A nanobody interface on a tRNA-binding domain

The target is a tRNA-binding domain-containing protein from Candidatus Micrarchaeota, possibly a single domain of it, and the binder is a 117-residue nanobody. All structures here are computed, and each verdict on binding derives from the modelled interface rather than from measurement.

Target sequence: MATLEDFQKLDLRVGKVIDVQDADTKKPMYVLKIDFGELGIKQAIAGIKPFYTEEEILNKKFIFVVNIEPKKIANVLSECMILAASFNDKEKVVILQPEKDIEIGSKVS

Starting design: EVQLVESGGGLVQPGGSLRLSCVGSGRISSVIAMGWYRQAPGQEPEFLARIYRRGDSSYADSVKGRFTISRDLAKSTVYLQMDYLKPEDTAVYYCNAYETPGGRQAWGQGTQVTVSS

Here is the predicted structure of the unmutated complex.
Amino acid sequence: MATLEDFQKLDLRVGKVIDVQDADTKKPMYVLKIDFGELGIKQAIAGIKPFYTEEEILNKKFIFVVNIEPKKIANVLSECMILAASFNDKEKVVILQPEKDIEIGSKVS
Amino acid sequence: EVQLVESGGGLVQPGGSLRLSCVGSGRISSVIAMGWYRQAPGQEPEFLARIYRRGDSSYADSVKGRFTISRDLAKSTVYLQMDYLKPEDTAVYYCNAYETPGGRQAWGQGTQVTVSS
């Protein structure tokens, strides 16, 4: 059973995607660059390419975990993770957004 | 590799204005964002403003309305216009560039801004 203290270990932030590139991986993935305001720009590798075009994600705000352990994939250091809902073993994947507009770098709780 | 050189710092009275410049050289084509930070003695660096490759900008709340980031692409230069300066704005100001795809950052050497009467 997760406690409130367990949940509070995650640093969840609103970030703006400012760059989208294809990852050099066998699976179809994007390399995202995300501006978190005072937290700076971080990058992520995300397996959302089968579900989203660059136009659908560039310049838009989404929700990320920013304190996840960095992992090097395809010579890119993945520093954060985009939050998404998935259905039926990734038959559908939908990335999460703030319901109303809010400042980049806002903490999510 | 990207190299950044800041200039335009100096001594200015409260209420005054100053324009900082950051000239970039090297592999500029890899840069997706440039920005300004400042650091006062004994404090953590503070983000001020960022301008993206596509020309739009973002600002820290603390300087919104007083500071304006802009650029001149022909000169590979990014500017920070600072208006209504206060003693609290005294700091070393740093230019920063963020590169793609590797995620490298370049930093200038900094320029001192001192606001005092």
């Amino acid at each position: 059973m997760a406690t409130l203290e367990d949940f509070q270990k995650l640093d969840l932030r609103v970030g703006k995607v400012i760059d989208v590139q294809d990852a050099d991986t066998k699976k179809p993935m994007y390399v995202l660059k995300i501006d978190f305001g005072e937290l700076g720009i971080k990058q992520a590798i995300a397996g959302i390419k089968p579900f989203y075009t660059e136009e659908e994600i560039l310049n838009k705000k989404f929700i990320f975990v920013v304190n996840i352990e960095p992992k090097k994939i395809a010579n890119v250091l993945s520093e954060c993770m985009i939050l998404a809902a998935s259905f039926n073993d990734k038959e559908k994947v939908v990335i999460l957004q703030p319901e109303k507009d809010i400042e980049i770098g806002s903490k999510v709780s | 590799e990207v190299q950044l050189v800041e200039s335009g710092g100096g001594l200015v009275q409260p209420g005054g204005s100053l324009r900082l410049s950051c000239v970039g050289s090297g592999r500029i084509s890899s840069v997706i964002a440039m920005g300004w930070y400042r650091q006062a003695p004994g404090q953590e660096p503070e983000f001020l403003a960022r301008i993206y490759r596509r020309g739009d900008s973002s600002y820290a709340d603390s300087v919104k309305g007083r500071f304006t980031i802009s650029r001149d692409l022909a000169k590979s230069t990014v500017y920070l216009q600072m208006d209504y300066l206060k003693p609290e704005d005294t700091a070393v100001y740093y230019c920063n560039a963020y590169e793609t795809p590797g995620g490298r950052q370049a930093w200038g050497q900094g320029t001192q801004v001192t606001v005092s009467s």

Residues are numbered sequentially along each chain, not by an antibody scheme. The starting design sits against a group of target strands. From CDR1, I32 packs on target I18, D19 and K33. In CDR2, R50 forms a salt bridge with target D35 and touches I41, while Y52 hydrogen-bonds to D35 and rests on I18. Nearby, R54 lies against target L58, and D56 pairs with target K16. Framework F47 covers target G37 and E38. From CDR3, Y98 packs on target I41, and T100 hydrogen-bonds to target D19 and K33. Each design below is compared with the parent, the best design up to that point.

1. The swap Y98R in CDR3 brings a large predicted loss. The parent's tyrosine packs on target I41, whereas the arginine design has no reliable pose. A flexible, charged side chain is probably a poor substitute for a ring against this hydrophobic residue.

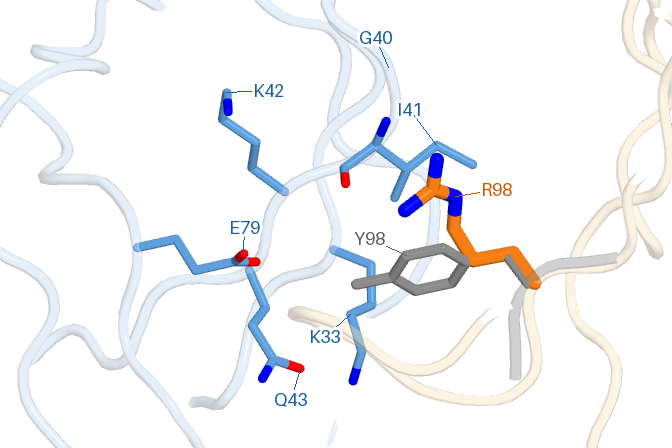
Y98R laid onto the parent's pose near target G40, I41 and K42, with the old side chain gray, the new one orange and target residues blue. Dashes in these pictures mark polar contacts in a single prediction; the text goes by what most predictions agree on, which may be fewer bonds.

2. With D56F in CDR2, predicted affinity is essentially unchanged. The salt bridge to target K16 gives way to packing on target L58 and N59, and the pose shifts. Binder S58 now hydrogen-bonds to K16 and R54 pairs with target D19, but F47 leaves target G37 and R50 leaves I41. These changes appear to cancel, and the parent is kept.

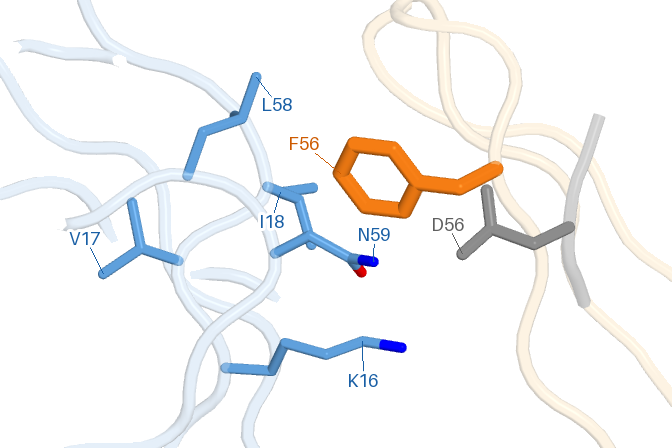
D56F with target K16, I18, L58 and N59.

3. After I32Q in CDR1, predicted binding is weaker. Isoleucine lies against target I18, D19 and K33; with glutamine, the complex cannot be modelled with confidence. Despite the charges nearby, the position seems to need a nonpolar group that can meet I18 and the carbon portions of the charged side chains.

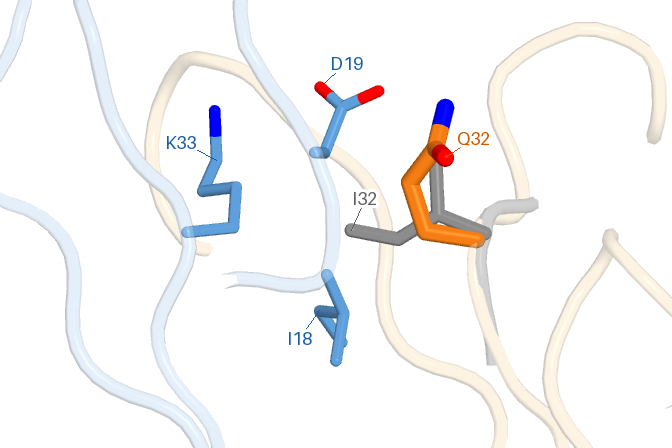
I32Q laid onto the parent's pose beside target I18, D19 and K33.

4. G103P in CDR3 leaves predicted binding about level. Glycine only grazes target K33, while proline packs on target E79, and the backbone of binder E99 gains a hydrogen bond to K33. The loop accommodates the rigid ring, but the new contacts bring no evident benefit and the swap is not retained.

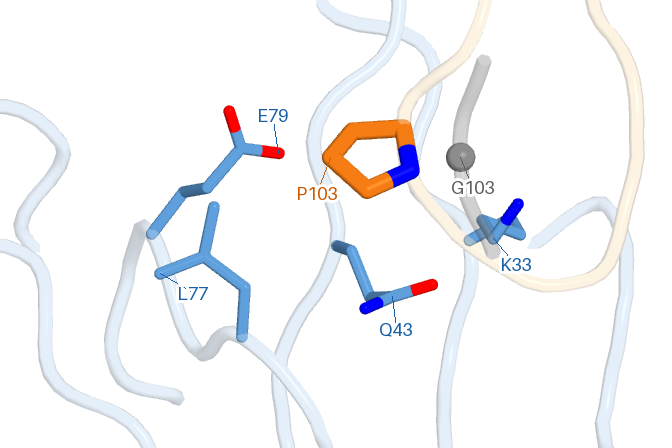
G103P with target K33, Q43, L77 and E79.

5. Predicted affinity falls sharply with S58R in CDR2. Serine makes only light contact with target D35 and I104, and the arginine design yields no dependable pose. Although D35 offers an opposite charge, binder R50 already pairs with it, and another long cation may simply crowd the site.

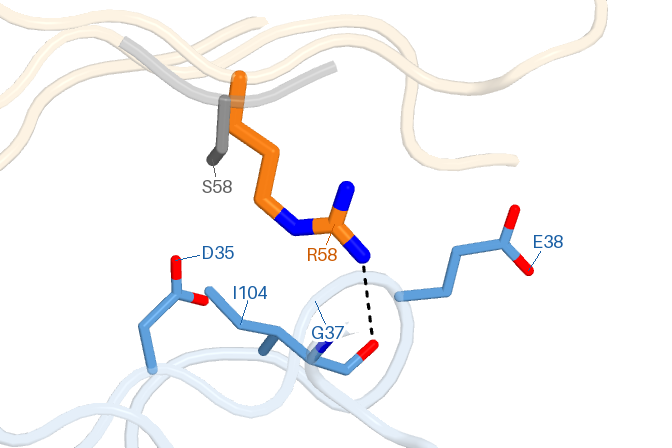
S58R with target D35, G37, E38 and I104.

6. Swapping in R50I in CDR2 produces a predicted loss. Arginine both packs on target D35 and I41 and forms a salt bridge with D35. Isoleucine might suit I41 but cannot pair with a carboxylate, which plausibly explains why the placement of this design is uncertain.

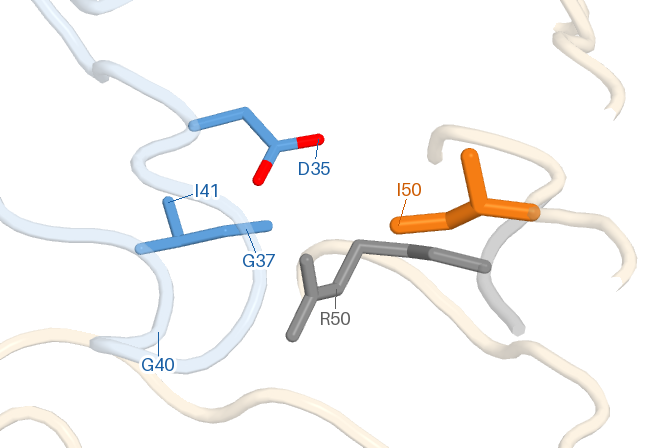
R50I with target D35, G37, G40 and I41.

7. Y98N lowers predicted affinity. The tyrosine's packing on target I41 is given up, and no trustworthy pose emerges. Asparagine is neutral, so the loss with arginine is unlikely to be a matter of charge alone; what both swaps remove is a broad aromatic face.

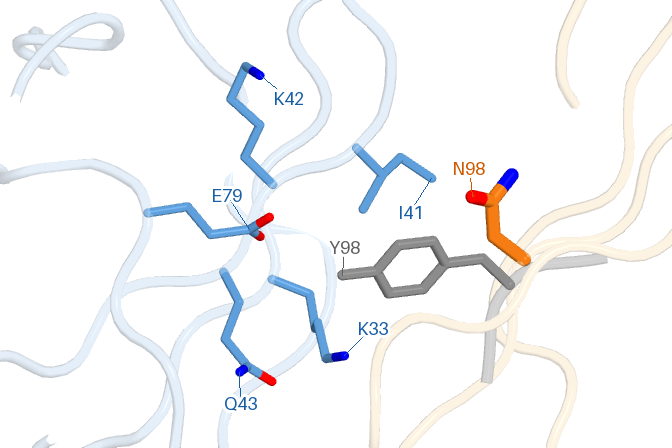
Y98N with target K33, I41, K42 and Q43.

8. For R50Y, predicted binding is much weaker, and the model settles on no convincing arrangement. Tyrosine offers bulk and a hydrogen-bond donor, but it cannot reproduce the arginine's salt bridge to target D35. As with isoleucine, the missing positive charge is a likely cause.

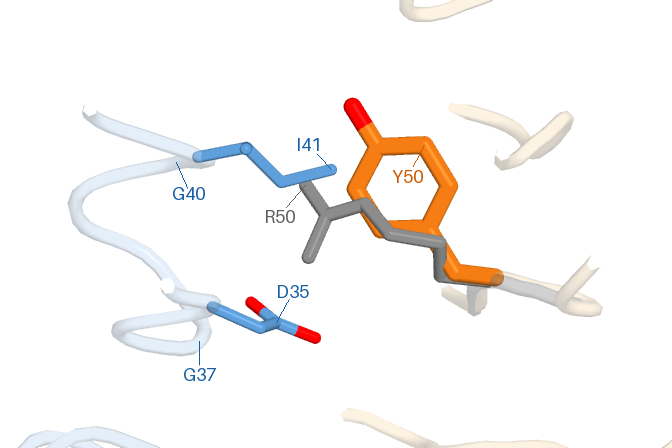
R50Y laid onto the parent's pose near target D35, G37 and I41.

9. G103L gives a large predicted gain. Where glycine scarcely reaches target K33, leucine packs on K33, I41, K42 and Q43. Binder Y98 also extends onto target G40 and hydrogen-bonds to the backbone of I41, although T100 loses its hydrogen bond to K33. Leucine appears to cover a surface that glycine leaves bare and the compact proline does not reach. This design becomes the parent.

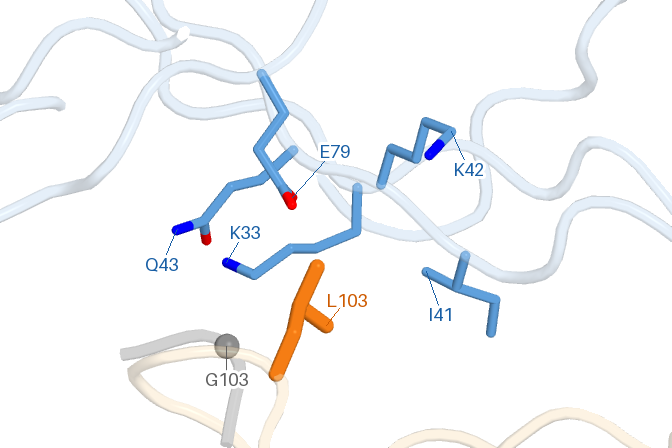
G103L with target K33, I41, K42 and Q43.

10. On the new parent, Y98Q causes a steep fall in predicted affinity. Tyrosine here packs on target G40 and I41 and hydrogen-bonds to the I41 backbone; the glutamine design cannot be placed reliably. An amide can form hydrogen bonds, but it presumably lacks the shape to present them while covering the same surface.

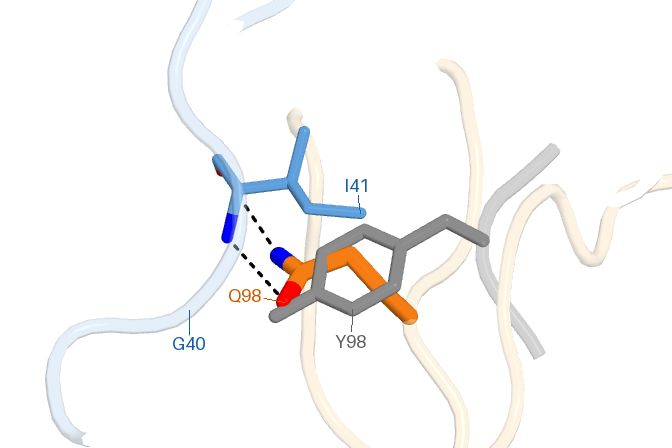
Y98Q with target G40 and I41.

11. R50Q makes predicted binding far weaker. In this parent, arginine hydrogen-bonds to the backbone of target G37 as well as pairing with D35 and packing on I41. Glutamine, shorter and uncharged, leaves the pose unresolved. Aliphatic, aromatic and polar replacements all lose ground, suggesting that the site depends on arginine's charge and reach.

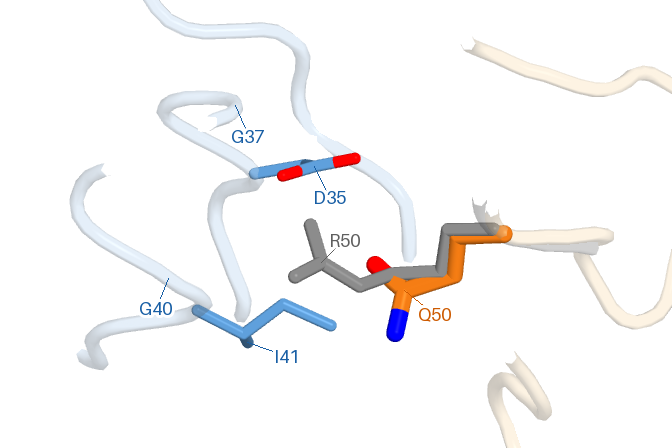
R50Q with target D35, G37, G40 and I41.

12. With T100S in CDR3, predicted affinity falls. Threonine only brushes target K33 in the parent, whereas serine hydrogen-bonds to target D19, Q21 and K33. The contacts therefore do not explain the outcome. Threonine's branched side chain may help shape the loop, and added hydrogen bonds need not improve a design.

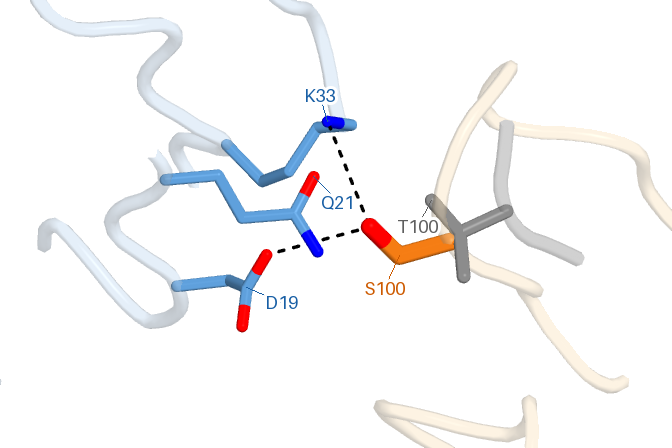
T100S with target D19, Q21 and K33.

13. The swap Y98G results in a large predicted loss. Glycine retains only a faint contact with target I41, without the packing on G40 or the backbone hydrogen bond. Binder L103 also comes away from target K33, I41 and K42, and new packing by I32 and F47 does not compensate. The tyrosine seems to support the neighbouring leucine's contacts as well as making its own.

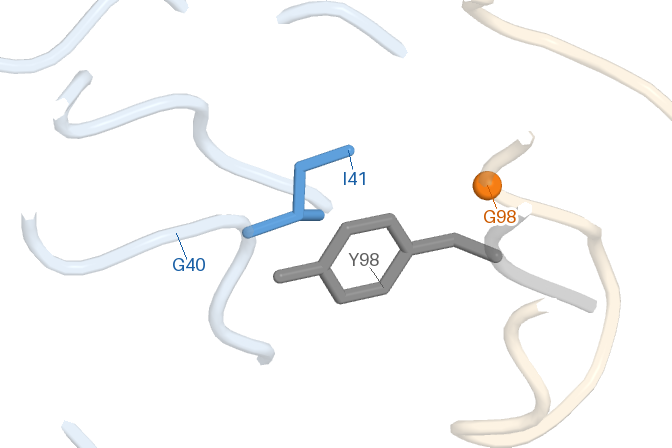
Y98G with target G40 and I41.

14. D56F, now made alongside L103, strengthens predicted binding. Phenylalanine again trades the salt bridge with target K16 for packing on target L58 and N59. The binder's S58 and the backbone of S57 hydrogen-bond to K16, and F47 gains target I104, while R54 leaves L58. Unlike in design 2, F47 and R50 lose no contacts, perhaps because L103 steadies the pose. The swap is carried into the parent.

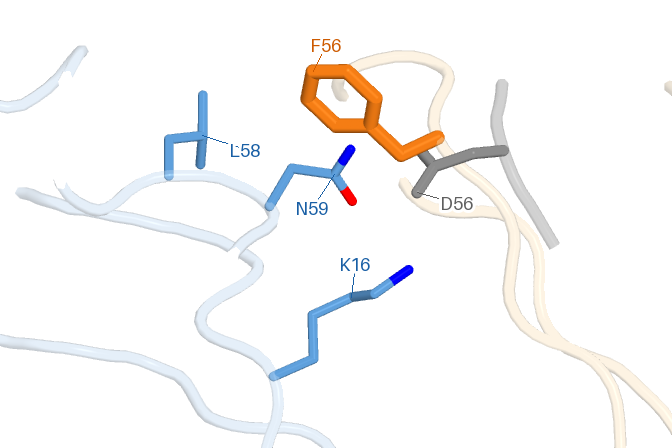
D56F with target K16, L58 and N59.

15. When Y98Q is made on this parent, predicted affinity again drops steeply. Glutamine still packs on target I41, but the G40 contact and the backbone hydrogen bond disappear, and binder F47 loses target G37, E38 and I104. Touching I41 is evidently insufficient; the tyrosine probably helps seat the whole binder.

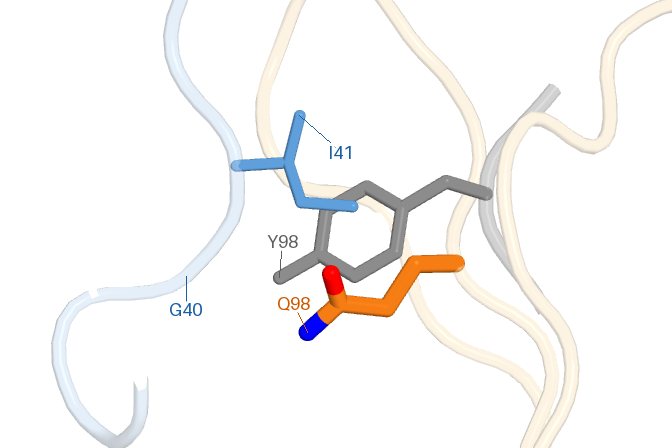
Y98Q with target G40 and I41.

16. The paired CDR1 swaps I32L and M34V give a predicted gain. In the parent, I32 packs on target D19 and K33, and leucine reaches I18 as well. Neither methionine nor valine at binder position 34 contacts the target consistently. Better nonpolar packing would fit the loss seen with I32Q, but valine could act indirectly, so neither swap can be credited alone. Both pass into the parent.

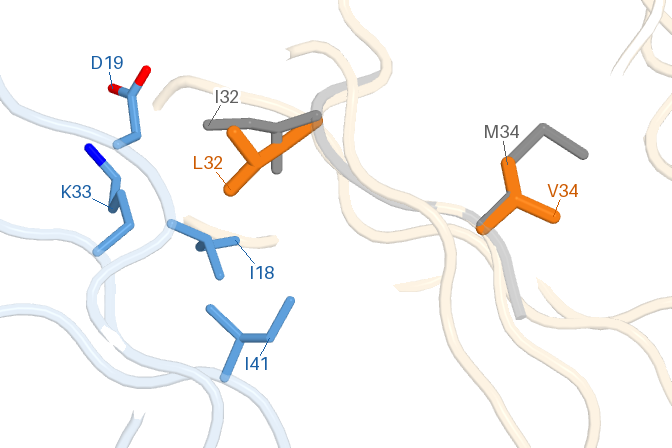
I32L and M34V with target I18, D19, K33 and I41.

17. After R54E in CDR2, predicted binding is much weaker. The parent's arginine forms a salt bridge with the target's E54, while the new glutamate sits close to the like charge of target D19. Binder F56 also loses target L58, though Y52 gains packing on target K16. Exchanging attraction for repulsion probably unsettles this part of the loop.

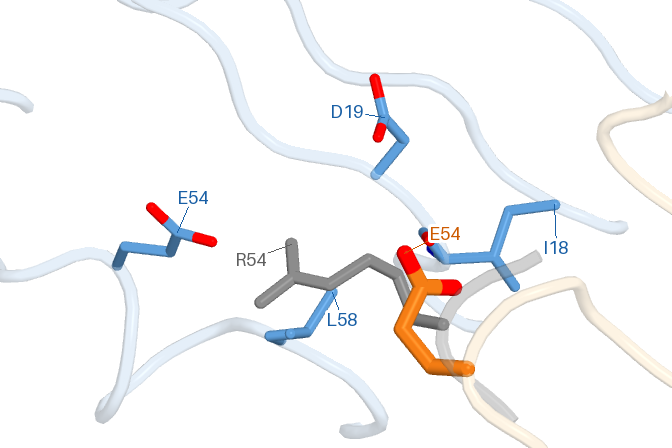
Binder R54E with target I18, D19, E54 and L58.

18. V31L in CDR1 makes no appreciable difference to predicted affinity. Neither side chain has a persistent contact with the target. Neighbouring L32 picks up packing on target I41, without apparent benefit, and the parent stands.

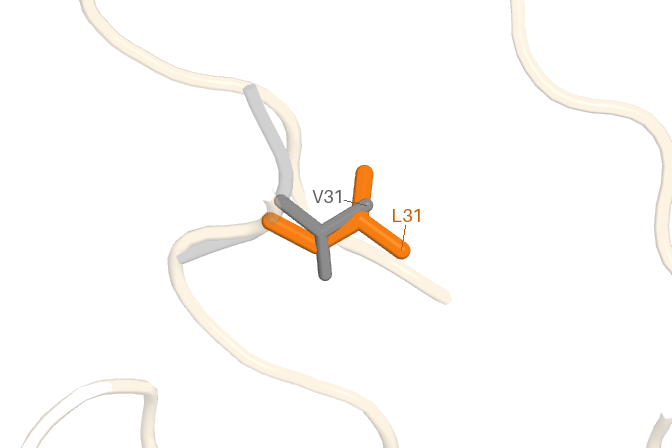
V31L, with no target residue close enough to be drawn.

The best design overall is design 16, which carries I32L, M34V, D56F and G103L. Its interface is modelled with confidence, and its predicted binding is far stronger than that of the starting design.

Final design: EVQLVESGGGLVQPGGSLRLSCVGSGRISSVLAVGWYRQAPGQEPEFLARIYRRGFSSYADSVKGRFTISRDLAKSTVYLQMDYLKPEDTAVYYCNAYETPGLRQAWGQGTQVTVSS

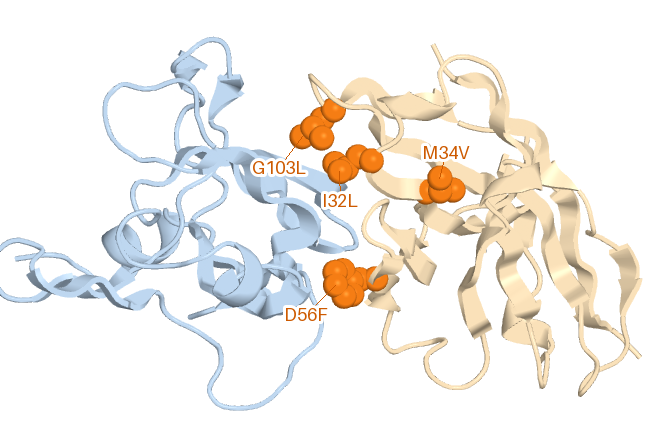
The whole final complex, with the target pale blue, the binder pale orange and side chains that differ from the start as orange spheres.

Against this target, the predictions favor a binder anchored by R50 and Y98. Arginine at 50 pairs with target D35, assisted by a hydrogen bond from binder Y52. Tyrosine at 98 covers target G40 and I41 and hydrogen-bonds to the I41 backbone. Every replacement tried at either position weakens predicted binding.

Around these anchors, the predictions favor nonpolar packing, even beside charged residues. Leucine at 103 lies across target K33 and I41 to Q43. An aliphatic residue at 32 meets target I18, D19 and K33, with leucine supported only in combination with V34. Phenylalanine at 56 covers target L58 and N59, though its benefit appears only with L103 present. Binder F47 rests on target G37 and E38 and is never varied, nor is D61, which sits near the like charge of target E103.

The predictions also favor keeping arginine at 54, near the target's acidic D19 and E54, along with serine at 58 and threonine at 100. The swaps to avoid are those that remove the charge at 50 or the ring at 98, or that place glutamine at 32, an acid at 54, arginine at 58 or serine at 100.